# Substitutions in a minibinder against a cyprinid C-type lectin domain protein

The site on this C-type lectin domain-containing protein from Cyprinidae posed a problem of covering uneven, oily surfaces. A helix rich in aromatic side chains lay beside a patch of strands and loops, with charged groups around the edges, and an 80-residue helical minibinder had to fit both. All structures here were modeled, so every effect on binding is a prediction rather than a measurement.

Target sequence: MRADIIFMQFEAADRNIRHRTETRKPKKWTKLYISFFFSLLSAPYLNVFSVNPELILIKENLMWSEALRYCRQNHVDLVSVHSEEIQRRVMNVVKWPSTEAVWLGLRHSCTVGIWFWVSGETVCYQNWAPGNGTSEEDCETAVRSGAVQSGGAQRWISRPETDKLNFICRRN

Starting binder: SKQETLAALEKLFMENLGDEEKEMEIIAMLIKFILEDAGVDEKKVQKVLNMLRDAHINDVENGEEVLENIKGMTKALASQ

This is the structural model for those sequences.
Amino acid sequence: MRADIIFMQFEAADRNIRHRTETRKPKKWTKLYISFFFSLLSAPYLNVFSVNPELILIKENLMWSEALRYCRQNHVDLVSVHSEEIQRRVMNVVKWPSTEAVWLGLRHSCTVGIWFWVSGETVCYQNWAPGNGTSEEDCETAVRSGAVQSGGAQRWISRPETDKLNFICRRN
Amino acid sequence: SKQETLAALEKLFMENLGDEEKEMEIIAMLIKFILEDAGVDEKKVQKVLNMLRDAHINDVENGEEVLENIKGMTKALASQ
């Protein structure tokens, strides 16, 4: 029930900015901060993450950041595999990829030493291959992101974000 | 209470719309509150806050991406 309240507050904030900055264009950061602030407030209250998201394998070979942009522009986001049920659905979608691994919405932060889902789901369920998913990643050449193996046990592995792989978007 | 603190931060944010420095500071207060309420180590809290400040001060081109990363990290840290 808070979704409509958050949306109304976002619209009011956007309208208010236009009035308060009448002599200047809204700054780049104000627009970003409105969206960010209410997104950060709303996630725990809304809990609107799809339980059974529709997944689509994109058979283009893109670096992780490009794959993220593609999913956010054309669908919703890179897939978050926050439950065993979603992992099973990923395994069904990853039938004929053209790459040995497939990007997920999983990213490592070299600043704070954690792995996280970029769409904000809790990192509780894990499916890391042995030796992957540690807090200590080699960030010297590139930031690392998570991918699922195309074959075998289809576990998660850490790859440099500069690798060009197929990827999975969630559509809802 | 937690709800009162969040409501106060929202009010403060709305009162300062158009002032990018204040907006950034209020967002930092919100992130700090979320992480401290979850018992996150102070050094990690400061690292997340510094990411926000650095992106703002340096006016980075990929600000939307940086903010989305900060959101994901904040939620991940808060849920540990």

Each design was made from, and compared with, the baseline: the best binder up to that point.

## 1. K75F

Lys75, in binder helix 4, touched target Gly120. With phenylalanine there, predicted affinity was higher, and the design became the baseline. The ring kept that contact and also reached target Leu40, Ala43 and Pro44, probably burying more nonpolar surface.

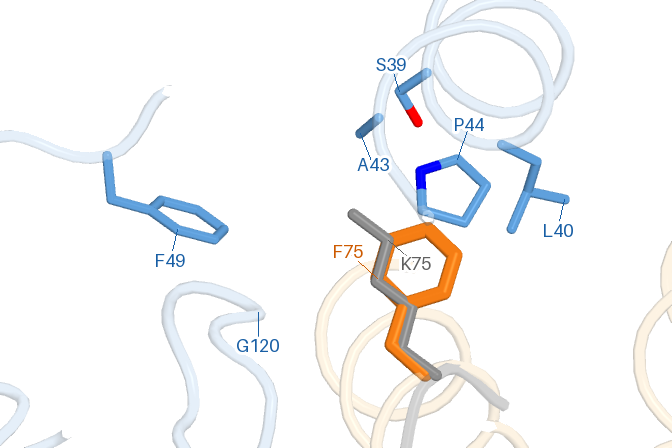
K75F, with the old side chain gray, the new one orange, and target residues including Leu40, Ala43, Pro44 and Gly120 blue. Each close-up shows one of several predicted models, with close polar atoms joined by dashes; the text follows the consensus of the predictions, so the two can differ.

## 2. I27A

Ile27, in binder helix 2, lay against target Tyr33, Phe36 and Phe37. Alanine left predicted affinity about the same and was not kept. It reached only Phe36, but binder Ile26 now met Phe37, which may have compensated.

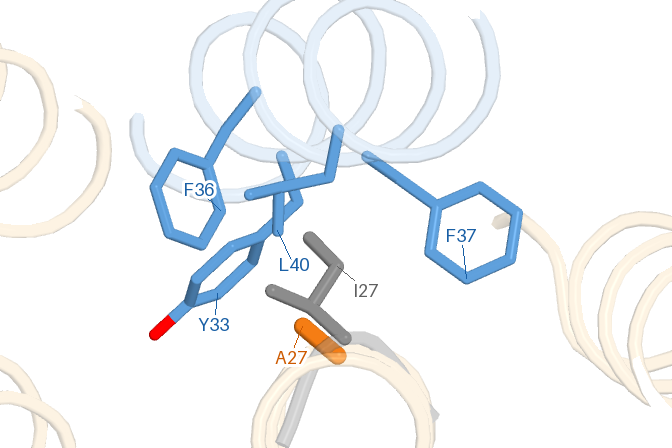
I27A beside target Tyr33, Phe36 and Phe37.

## 3. F13I/V48F

Phe13, in binder helix 1, contacted target Tyr33, Ile34, Phe37 and Phe38, while Val48 in helix 3 met target Val112. Predicted affinity was lower for the pair, and the baseline stood. Ile13 retained only Ile34 and Phe37, and Phe48 found no new partner. Reduced aromatic packing was a plausible cause, though neither substitution was tested alone.

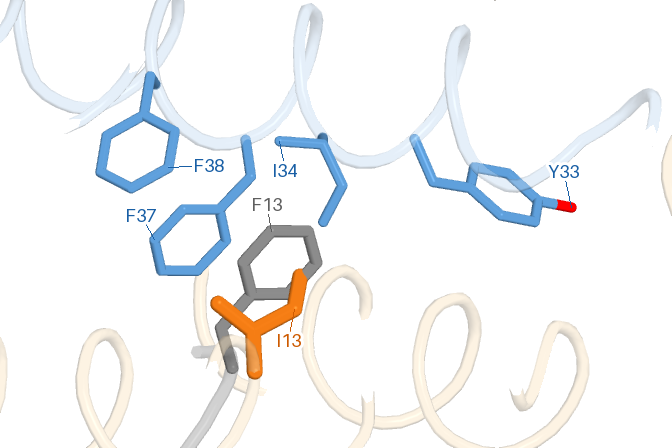
F13I among target Tyr33, Ile34, Phe37 and Phe38.

## 4. D59V/N69W

Asp59, in a binder loop, formed a salt bridge with target Lys28 and a hydrogen bond to Trp29. Binder Asn69, in helix 4, rested on target Phe116. This design had far lower predicted affinity and was dropped. It could not be placed reliably on the target, so lost polar bonds and crowding by tryptophan remained only possibilities.

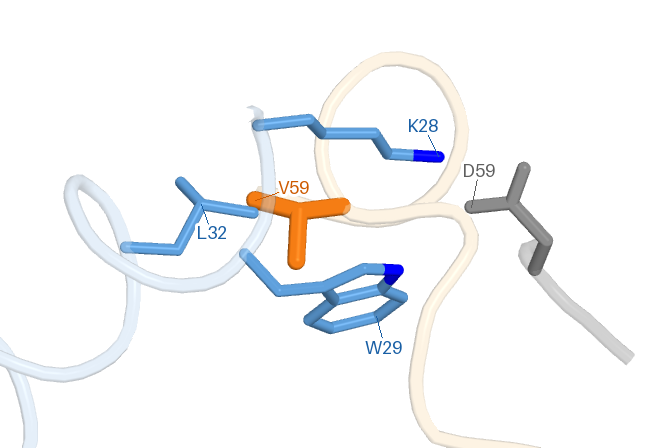
D59V laid onto the earlier design's pose, near target Lys28 and Trp29.

## 5. E20D/K71R

Glu20, in binder helix 2, touched target Lys27 and Trp29 and hydrogen-bonded to the latter's backbone. Binder Lys71, in helix 4, met target Leu40. Together the substitutions gave far higher predicted affinity, and both were carried forward. Asp20 stayed against Trp29 without the hydrogen bond, while Arg71 spanned target Phe36 and Leu40. Arginine's wider reach may have helped, but its share could not be separated.

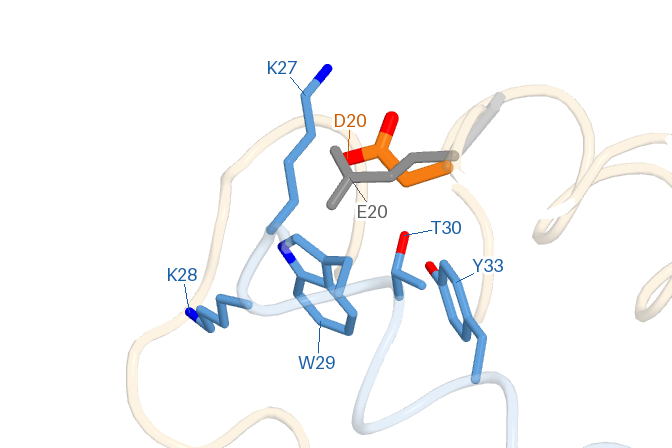
E20D near target Lys27, Trp29 and Tyr33.

## 6. M73I

Met73, in binder helix 4, faced target Ser109, Val112, Ile114 and Phe116 on the strand patch. Predicted affinity was higher with isoleucine, which joined the baseline. Its partners were unchanged, so the contacts did not explain the gain. A stiffer, branched side chain may have given up less freedom on binding.

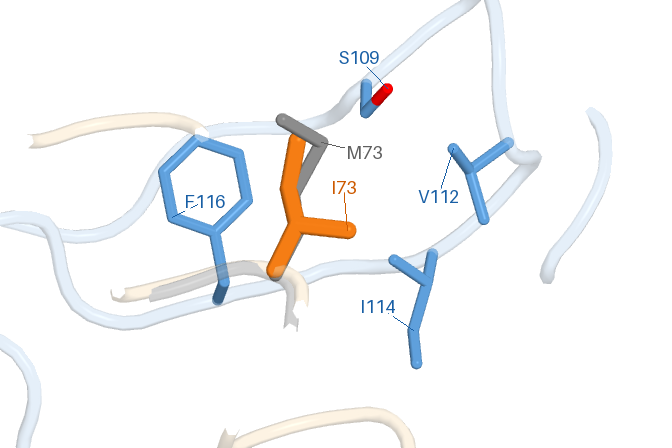
M73I against target Ser109, Val112, Ile114 and Phe116.

## 7. L9I/I73V

Leu9, in binder helix 1, grazed target Phe37, and binder Ile73 occupied the strand patch. The combination lowered predicted affinity and was set aside. Ile9 met Phe37 more fully, but Val73 no longer reached target Ser109. Valine may have underfilled the patch, although a cost from L9I could not be excluded.

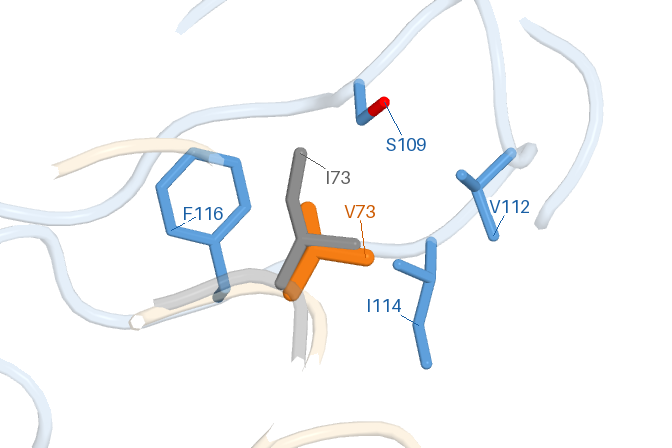
I73V with target Ser109, Val112, Ile114 and Phe116.

## 8. R71G

In the baseline, binder Arg71 lay along target Phe36, Ser39 and Leu40, hydrogen-bonding to Ser39 and the Ser119 backbone. Predicted affinity was far lower with glycine, so arginine stayed. Gly71 only brushed Phe36 and Leu40. The lost packing and hydrogen bonds probably mattered, and glycine may also have loosened the helix.

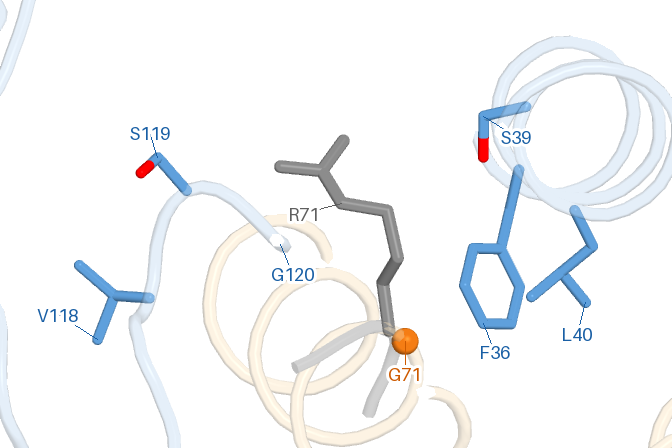
R71G beside target Phe36, Ser39, Leu40 and Ser119.

## 9. G18Q

Gly18, in the loop after binder helix 1, was in marginal contact with target Arg24 and Thr30. Glutamine made no appreciable difference to predicted affinity and was not adopted. It merely skimmed target Thr30 and Ile34, apparently burying little.

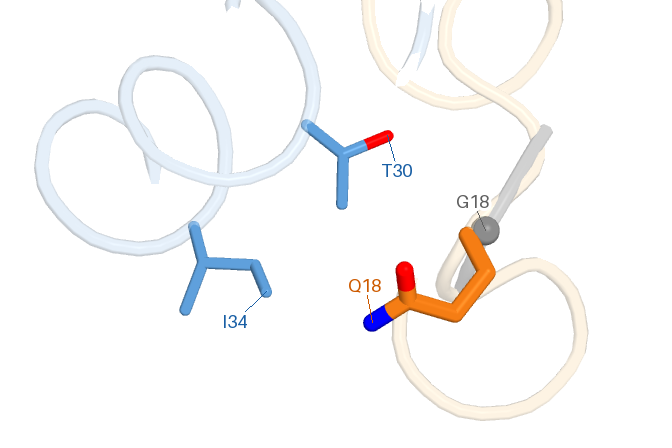
G18Q near target Thr30 and Ile34, with the old binder laid onto the new pose.

## 10. G72V

Gly72, in binder helix 4, lightly touched target Phe116, Trp117 and Gly120. Far lower predicted affinity ruled out valine. It pressed against target Phe116, Val118 and Gly120, while binder Asn69 left Phe116 and the salt bridges from binder Glu65 and Glu68 to target Arg107 and Arg72 disappeared. The added bulk probably wedged the helix away.

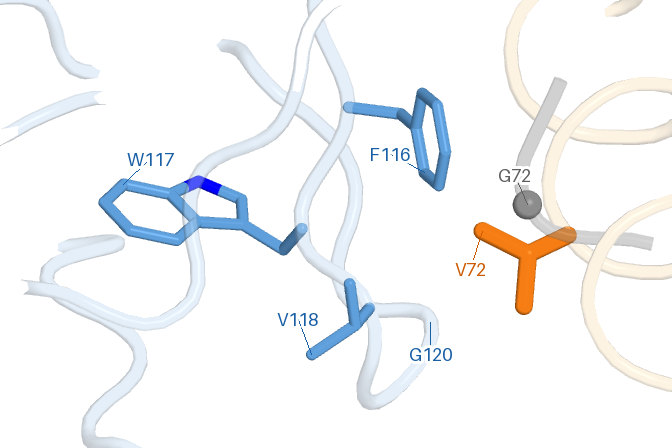
G72V facing target Phe116, Trp117, Val118 and Gly120.

## 11. I70L/I73T

In binder helix 4, Ile70 contacted target Phe36 and Ile73 covered the strand patch. Predicted affinity came out far lower, and neither substitution was kept. Leu70 still met Phe36, but Thr73 retained only target Val112. A polar hydroxyl likely suited this oily patch poorly, though its effect was not isolated.

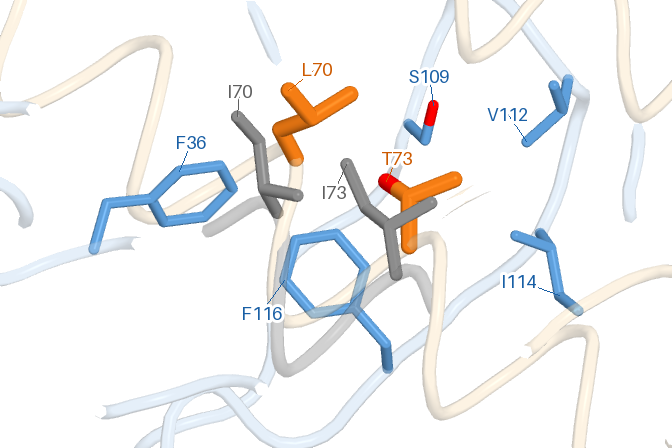
I70L/I73T with target Phe36, Val112, Ile114 and Phe116.

## 12. L67Q

Leu67, in binder helix 4, nestled among target Trp29, Leu32, Tyr33 and Phe36. With glutamine, predicted affinity was far lower, and the baseline held. No dependable bound arrangement emerged. Presumably the amide would have had to shed water without finding polar partners in this hydrophobic cluster.

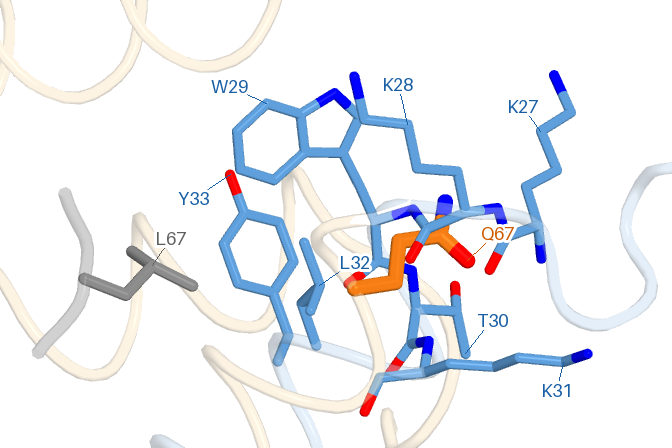
L67Q laid onto the earlier design's pose, near target Trp29, Leu32 and Tyr33.

## 13. L30F

Leu30, in binder helix 2, touched target Phe37, Leu40 and Leu41. Predicted affinity was essentially unchanged by phenylalanine, so leucine remained. The ring met the same residues, suggesting room for extra bulk but little reward for it.

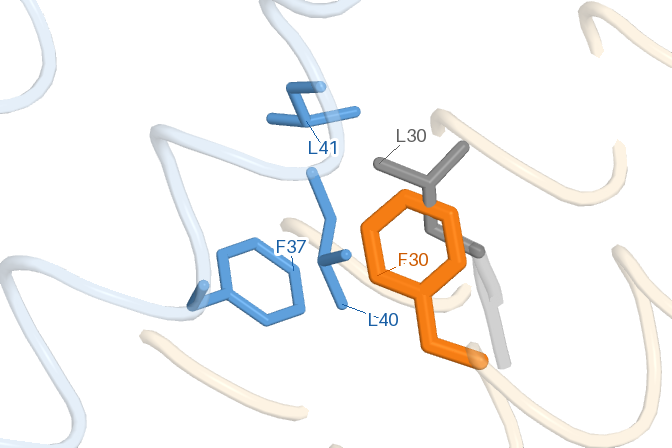
L30F against target Phe37, Leu40 and Leu41.

## 14. F13S/L67E

Binder Phe13 lay on target Tyr33, Ile34 and Phe37, and binder Leu67 on target Trp29, Leu32, Tyr33 and Phe36. The design was discarded for far lower predicted affinity. The binder shifted, leaving Ser13 by target Phe10, Tyr33 and Phe37, with a backbone hydrogen bond to Tyr33, and Glu67 touching only Leu32. Either substitution could have contributed, though design 12 suggested that position 67 tolerated polarity poorly.

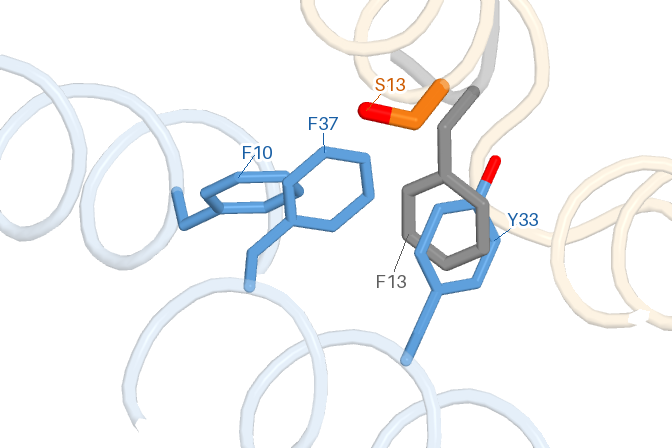
F13S near target Phe10, Tyr33 and Phe37, with the old binder laid onto the new pose.

## 15. L6V

Leu6, in binder helix 1, rested against target Leu41. Shortening it to valine gave lower predicted affinity, and leucine was retained. Val6 scarcely reached Leu41, so side-chain length seemed to matter here.

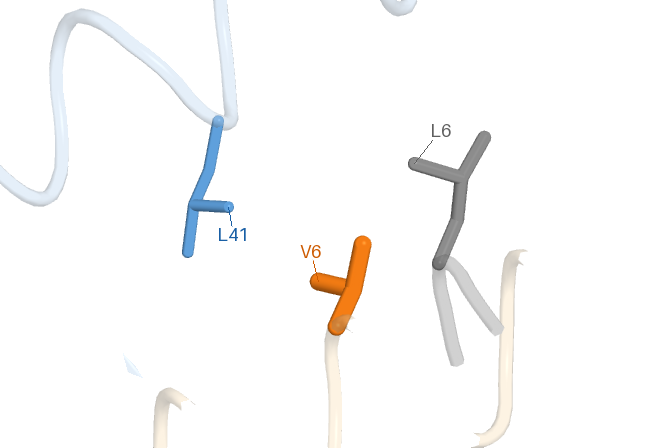
L6V beside target Leu41.

## 16. I73L/A76L

Binder Ile73 covered the strand patch, and Ala76, a helical turn away, shared target Ile114 and Phe116 with it. Predicted affinity was far lower with both leucines, leaving the baseline in place. Neither touched Phe116, and Leu73 also lost target Ser109. Altered branching at 73, added bulk at 76, or both may have spoiled the fit.

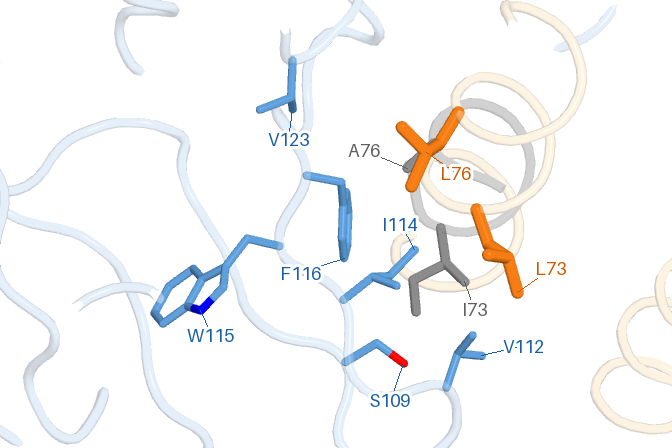
I73L/A76L with target Ser109, Val112, Ile114 and Phe116.

## 17. A76F

Binder Ala76, against target Ile114 and Phe116, was next replaced alone. Phenylalanine made predicted affinity far lower and was not kept. It held both contacts and added target Val123, so the contacts offered no clear explanation. The ring may have strained a closely fitting junction.

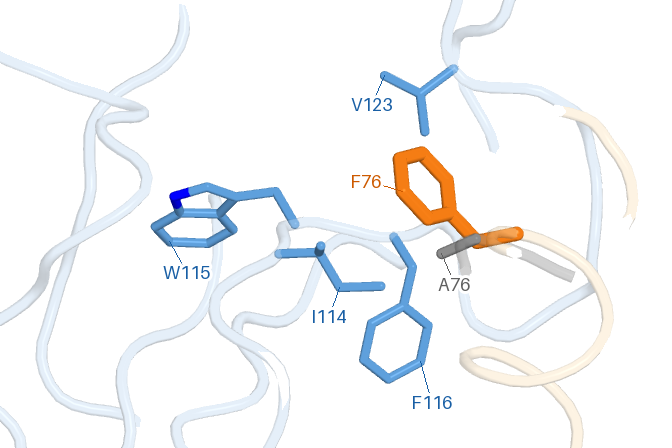
A76F near target Ile114, Phe116 and Val123.

## 18. R71V

Valine replaced binder Arg71, which touched target Phe36 and Leu40 and hydrogen-bonded to Ser39 and the Ser119 backbone. Predicted affinity was lower, and arginine again stayed. Val71 preserved the nonpolar contacts without the hydrogen bonds. The penalty was milder than with glycine, suggesting that both kinds of interaction contributed.

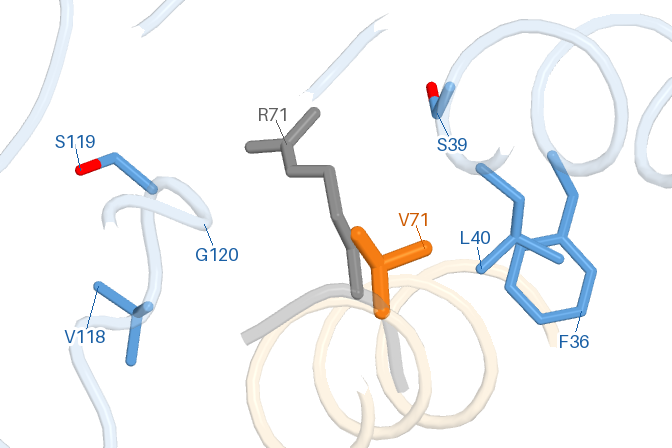
R71V beside target Phe36, Ser39, Leu40 and Ser119.

## The overall result

Design 6 ranked best. It carried E20D/K71R/M73I/K75F, with a confidently modeled interface and far higher predicted affinity than the starting binder.

Final binder: SKQETLAALEKLFMENLGDDEKEMEIIAMLIKFILEDAGVDEKKVQKVLNMLRDAHINDVENGEEVLENIRGITFALASQ

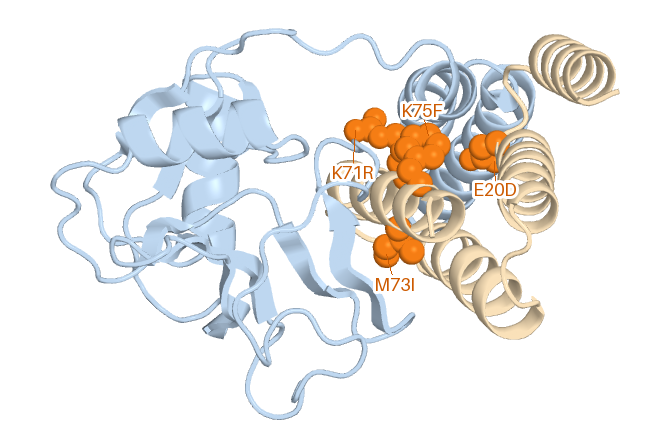
The final complex, with the target pale blue, the binder pale orange, and side chains that differ from the start as orange spheres.

## What this target wanted

Along the target's aromatic helix, the predictions favored hydrophobic binder side chains with enough reach: leucine at 6 and 67, phenylalanine at 75, and probably phenylalanine at 13. Arginine suited position 71, where it combined packing with hydrogen bonds. Against the strand patch, they favored isoleucine at 73, with small Gly72 and Ala76 nearby. Binder Asp20 and Asp59 belonged to the best design, but were tested only in paired substitutions.

Binder positions 18, 27 and 30 tolerated the substitutions tried without benefit. The predictions argued against polar groups at 67 and probably 73, shorter side chains at 6 and 71, and bulk at 72 or 76, even where it added contacts.